A binder for this site has to cover a helical surface where methionine, isoleucine and phenylalanine side chains lie among glutamates and small polar residues, burying the greasy groups without stranding the charged ones. The target was a helix-turn-helix protein from Acidaminococcaceae, possibly one domain of a longer chain, and the binder was a 64-residue miniprotein. Nothing was measured: the structures were computed, and every effect on binding was judged from a model's assessment of the interface.

Target sequence: MDGNLKGVGVRIRDARKKRGLSQAELAERLNISLSHMGDIETGRTNFGVDILMRITEVLQISADLLLRTDVPEVNAIFASEFQEITEGCTISEKEAMLQTLRSMKAVFIDNRKRK

Starting binder: SSEALREAKRIFDRLRREDPGLARFVDAQERLLRFLGRLGASEEELRQGARVAEAQFERLRRSR

Co-folded model of the target and the binder:
């Protein structure tokens, strides 16, 4: 079991419990299996940004509260999305996109207090 | 419905017309800003990201 997503999974479980939802009820709302929901909450599996955003919508919480920039799980989710977004871009184009990211690094590295 | 993202879209639509050879790069930049907006980037940060993306577009265009 990799611990890369444990922090995000714990925060998802805590938010789910605050909403009074069982794992089964959240899985149903997300249209995923109960087993998959359990793996997400325990950090045994990676999940994409689409599932993350649906979780934030169902639980009515900010993605910032789930994704702290100081935890490794954020890096894995971001790397997967960045790879998908940049598919087919040249090296020069990817480097240019990194400059856009650096201009906005406050979103991911900054200790701008989370809400 | 982010005003900064709507402003960025207008910029990026223009850039795609100016150099269709960089359209994939412009599409990728727009998707990146939308992703960062969903992760909580402020309106001002999104506007700055769009300005940097435009500057990078110009640099890439000149290098060709």

The starting design met the target through its second and third helices. Each round edited the current lead and was compared with it.

Round 1 combined L36->Y and Q56->E. Binder L36 had rested on target L101, M104 and F108, and Q56 on target A96 and Q99. The variant, set against the starting design, was a stronger binder by prediction and became the current lead. Y36 kept the leucine's partners and added target F78 and K105, while E56 touched what the glutamine had. The ring may have filled more of the hydrophobic surface in this pose, although the edits were not separated.

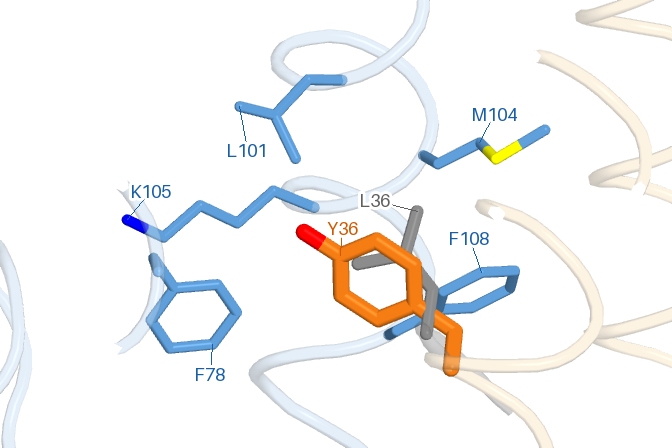
L36->Y beside target F78, L101, M104, K105 and F108, with the old side chain gray, the new one orange and target residues blue. Only one of the repeated predictions is pictured each time, with dashes for its possible hydrogen bonds; some don't hold up in repeat predictions, and the text doesn't count them.

Round 2 made E45->Q and G49->F. Binder E45 had contacted target V107, F108 and N111, and G49 had only grazed target M104. If tested, the variant should come out behind the current lead, and it was dropped. Q45 retained only target F108. F49 reached target T100 and M104, but binder L32 lost both and L33 lost M104, suggesting that the ring crowded its neighbors off the surface.

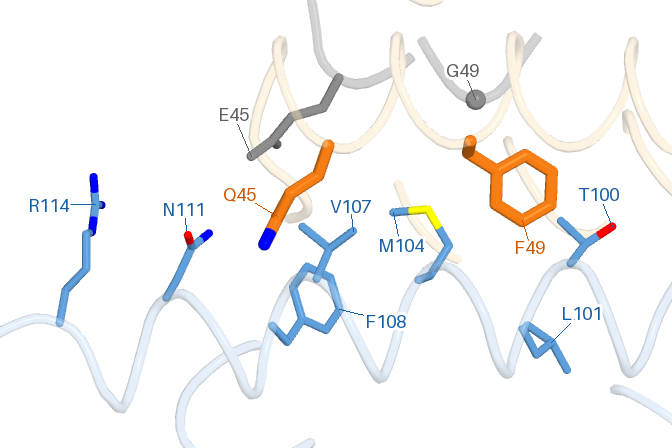
E45->Q and G49->F near target T100, M104, V107, F108 and N111.

Round 3 made L60->F in the third helix, where the leucine had lain against target E93 and A96. One would expect this variant to bind more tightly than the current lead, and it was carried forward. F60 kept both contacts and extended to target S92. Elsewhere, binder R31 gained a hydrogen bond to the backbone of target I85, and E56 one to target S103. A broad, flat ring probably covered these small side chains and the glutamate's stem better than leucine did.

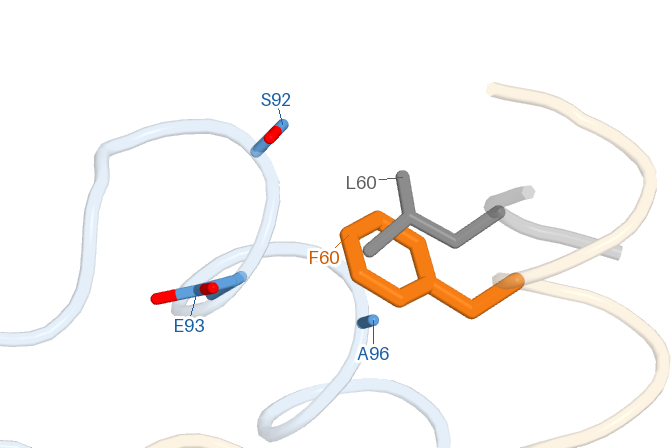
L60->F with target S92, E93 and A96.

Round 4 paired F35->R with Y36->L. Binder F35 had touched target V49, F78, E81 and I85, and Y36 had spanned target L67, F78, L101, M104, K105 and F108. Here predicted binding improved, and both edits entered the current lead. R35 lay along target E81 and I85 and formed a salt bridge with E81, while L36 touched target I77 and F108. Arginine plausibly suited this edge by offering a hydrocarbon stem to the isoleucine and a charge to the glutamate. Tyrosine at 36 was evidently dispensable in this setting.

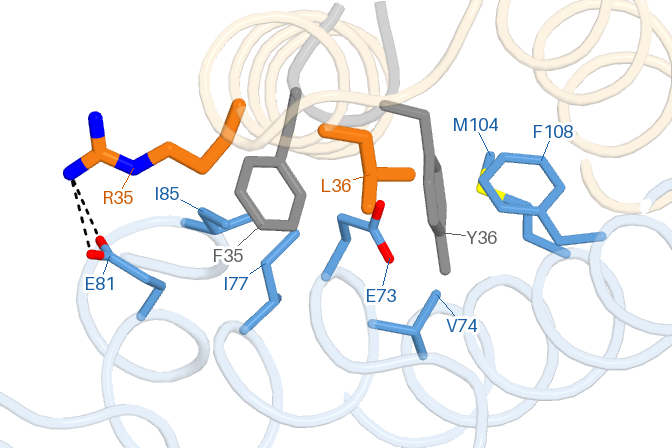
F35->R and Y36->L near target I77, E81, I85 and F108.

Round 5 made A41->V and E56->S. Binder A41, in a loop, had contacted target F108, and E56 had touched target Q99 and T100 and hydrogen-bonded to S103. The variant was predicted to be a stronger binder than the current lead and replaced it. V41 lay against target E73, S56 hydrogen-bonded to target T100, and binder L36 left target F108. A short hydroxyl side chain may have let the helices sit closer, but the valine could equally have contributed.

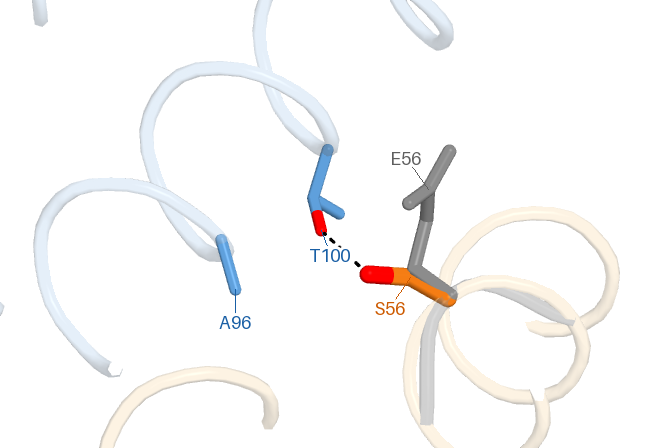
E56->S with target A96 and T100, the old binder laid onto the new pose.

Round 6 made F25->H and F60->N. Both binder rings had contacted target E93 and A96, with F25 also on M97 and F60 on S92. If tested, this variant should fall far behind the current lead, which was retained. The model could not place it reliably. Making both rings' positions polar probably removed nonpolar cover from around target A96.

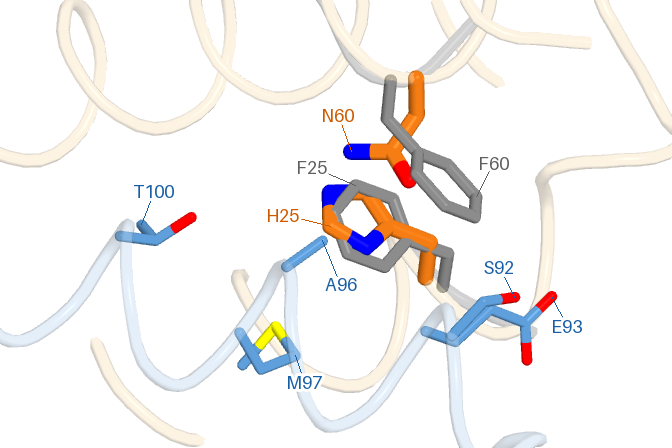
F25->H and F60->N near target S92, E93, A96 and M97, the variant laid onto the earlier pose.

Round 7 combined F25->I and Q29->F. Binder F25 had covered target E93, A96 and M97, and Q29 had also touched M97. One would expect the variant to bind far more weakly than the current lead, and it was discarded. No dependable pose emerged, although both new residues were hydrophobic. Shape may have mattered, with branched isoleucine a poor substitute for a ring, or phenylalanine too bulky at 29.

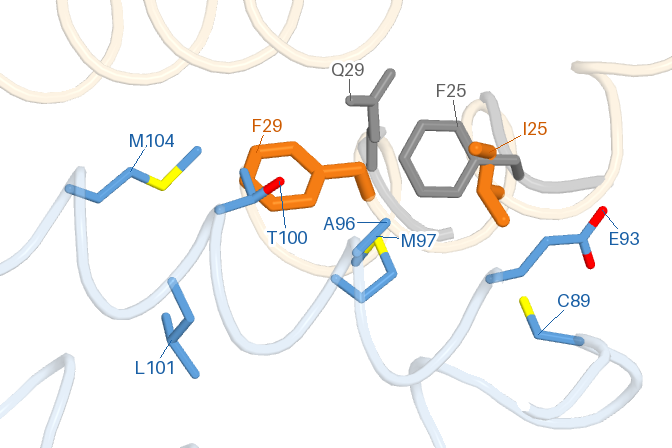
F25->I and Q29->F near target E93, A96, M97 and T100, the variant laid onto the earlier pose.

Round 8 made R35->Y and L36->M. Binder R35 had lain on target I77, E81 and I85, with its salt bridge to E81, and L36 now touched target E73, V74 and I77. In this case modelled binding worsened, and neither edit was kept. Y35 contacted target F78, E81 and I85, and M36 moved to target F78 and F108. The salt bridge was gone, and binder L39 and V41 lost target E73; either loss could have contributed.

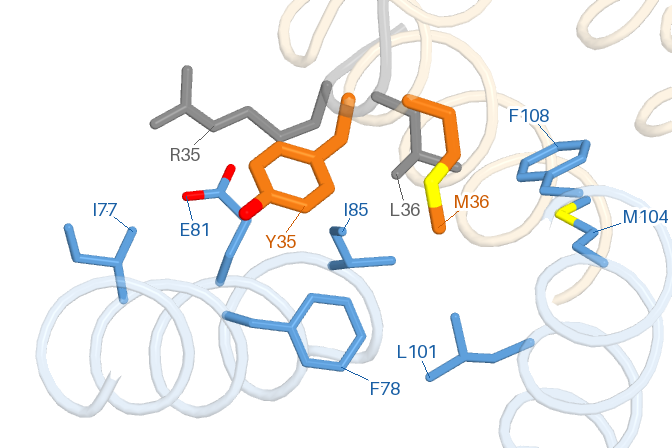
R35->Y and L36->M with target I77, F78, E81, I85 and F108.

Round 9 made F25->K and A28->W. Binder F25 and A28 had shared target M97, with F25 also meeting E93 and A96. Against the current lead, the variant was a far weaker predicted binder and was set aside. Its placement was uncertain. Lysine might have paired with target E93, but a charge and a large indole beside the methionine probably disrupted a close nonpolar fit.

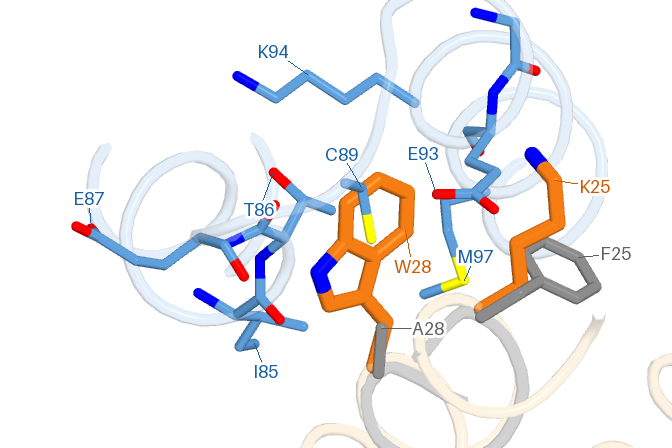
F25->K and A28->W near target I85, E93 and M97, the variant laid onto the earlier pose.

Round 10 made A28->G and R35->M. Binder A28 had touched target M97, and R35 had joined target I77, E81 and I85. If tested, the variant should trail the current lead by a wide margin, so it was not adopted. The model found no trustworthy arrangement. Methionine could not form the salt bridge, and glycine removed a methyl group and tends to loosen helices, so either edit could have been responsible.

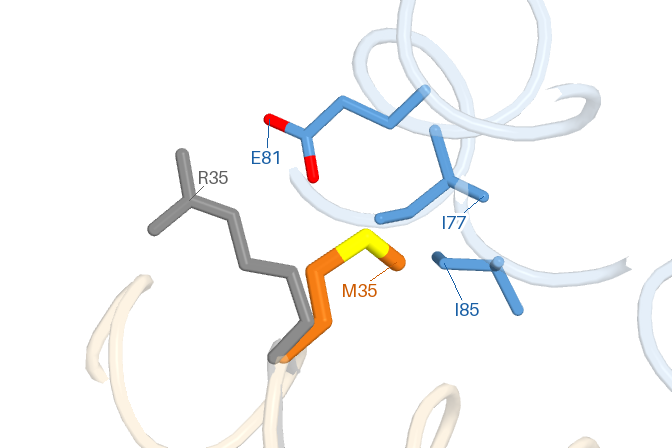
R35->M with target I77, E81 and I85, the variant laid onto the earlier pose.

Round 11 made R24->I. The binder arginine had contacted target loop residues G88 and C89 and hydrogen-bonded to the G88 backbone. One would expect the variant to bind about as tightly as the current lead, which stayed in place. I24 kept both contacts without the hydrogen bond, and binder R31 gained one to the backbone of target E87. The arginine's bond was apparently either minor or compensated.

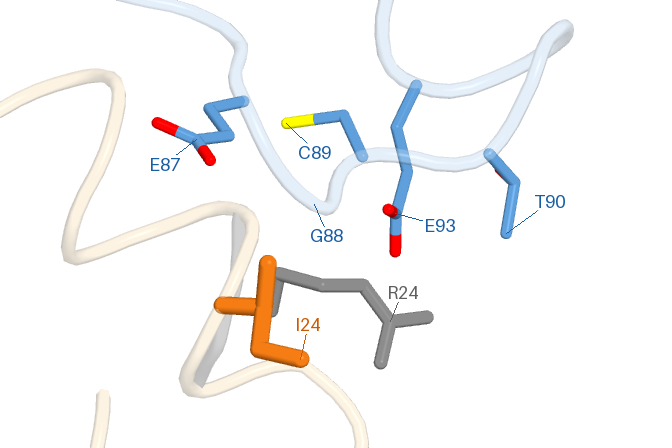
R24->I beside target E87, G88 and C89.

Round 12 made G49->Y, where the binder glycine had only brushed target M104 and F108. Predicted binding became much worse, and the edit was rejected. Y49 contacted target T100 and M104, but binder L32 lost target M104, L36 lost target V74 and Q48 lost target V107. Together with round 2, this suggested that the glycine left room for the target helix, which a ring wedged away.

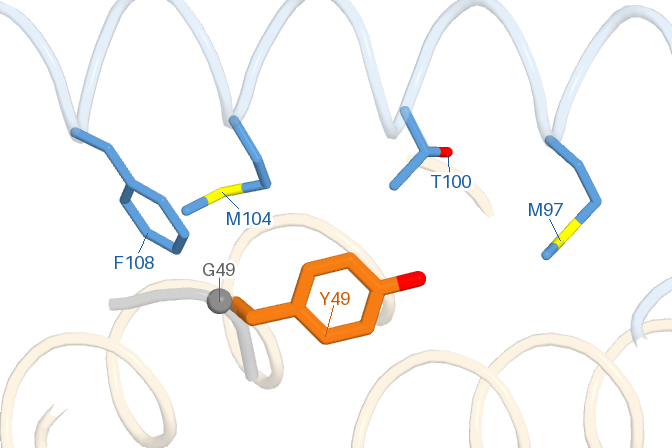
G49->Y with target M97, T100, M104 and F108.

Round 13 combined F25->I and L32->R. Binder F25 had faced target E93, A96 and M97, and L32 had sat among target I77, I85, M97, L101 and M104. The variant was computed to be a far weaker binder than the current lead and was dropped. No reliable complex was obtained. Burying a charge in so hydrophobic a pocket was probably costly, although F25->I had also featured in round 7 and may have sufficed.

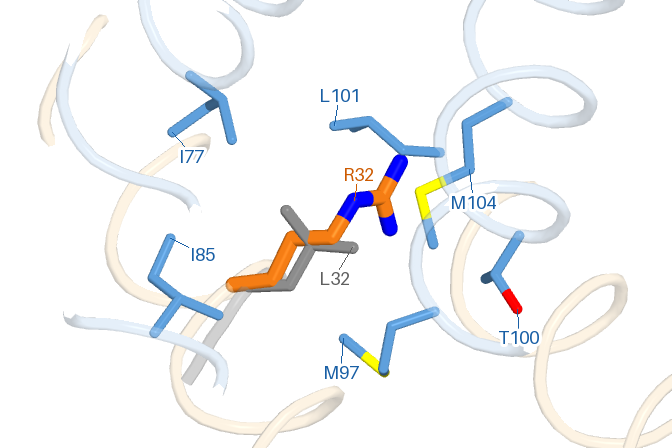
L32->R among target I77, I85, M97, L101 and M104, the variant laid onto the earlier pose.

Round 14 made L39->Y and Q48->P. Binder L39 had touched target E73 and I77, and Q48 target V107. If tested, the variant should come out about level with the current lead, which was kept. Y39 added target V10, R11 and E81 and hydrogen-bonded to target D14 and E81, while P48 only skimmed target V107 and N111. Binder R35 no longer packed against target E81. That loss, or proline's strain on the helix, may have offset the new contacts.

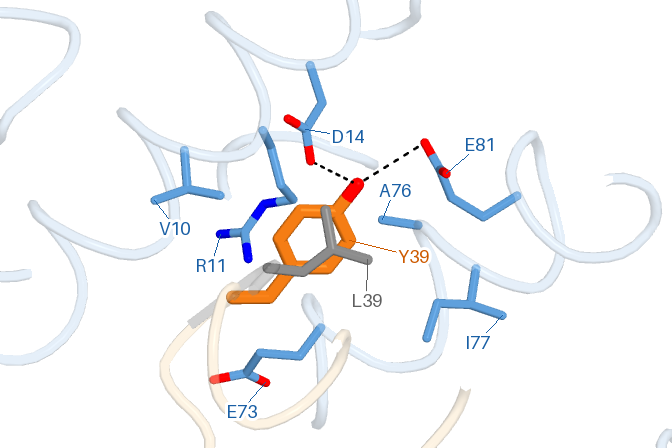
L39->Y with target V10, R11, D14, E73, I77 and E81.

Round 15 made Q29->N and F60->I. Binder Q29 had touched target M97, and F60 target S92, E93 and A96. One would expect much weaker binding than with the current lead, and the edits were discarded. N29 retained target M97, whereas I60 kept only target A96. The lost ring was the likelier cause, consistent with round 3, although the edits were not tried apart.

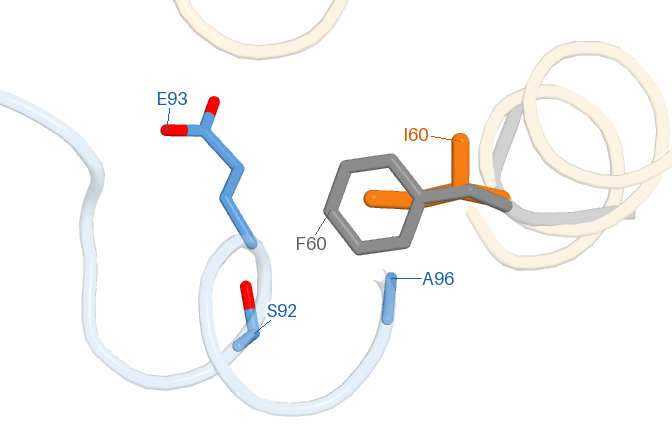
F60->I with target S92, E93 and A96.

Round 16 made R35->G and L39->W. Binder R35 had contacted target I77 and I85 and paired with E81, and L39 had touched target E73 and I77. Modelled binding deteriorated sharply, and the current lead stood. G35 made no consistent contact, W39 lay on target M53 and F78, and binder L36 and V41 lost target E73. Removing the salt bridge while adding bulk nearby probably shifted this end of the binder.

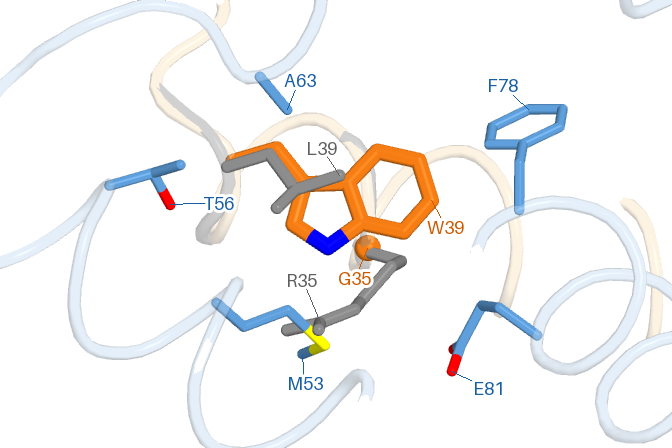
R35->G and L39->W near target M53, F78 and E81, the old binder laid onto the new pose.

The best design was that of round 5, which differed from the start by F35->R, A41->V, Q56->S and L60->F. It was predicted to bind far better than the starting design, with a confidently modelled interface.

Final binder: SSEALREAKRIFDRLRREDPGLARFVDAQERLLRRLGRLGVSEEELRQGARVAEASFERFRRSR

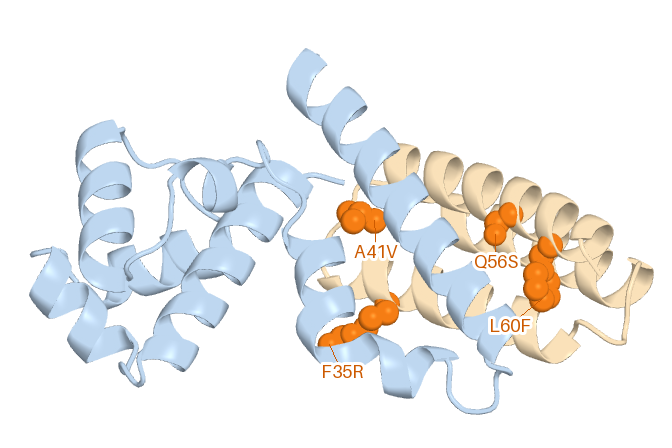
The final complex, with the target pale blue, the binder pale orange and side chains that differ from the start as orange spheres.

The predictions favored a nonpolar center, with binder L32 among target I77, I85, M97, L101 and M104, and small A28 against target M97. They favored phenylalanine at binder positions 25 and 60, over target E93 and A96, and arginine at 35, beside target E81. Binder L36, L39 and V41 covered the region around target E73, and S56 supplied a hydroxyl to target T100. Only the preferences for phenylalanine over leucine at 60 and glycine over tyrosine at 49 rested on single edits; the others came from paired edits and modelled contacts.

Binder position 24 tolerated isoleucine, and tyrosine at 39 with proline at 48 was about neutral. The predictions argued against rings at binder position 49, a charge at 32, glycine or great bulk at 28, and giving up either phenylalanine or the arginine at 35.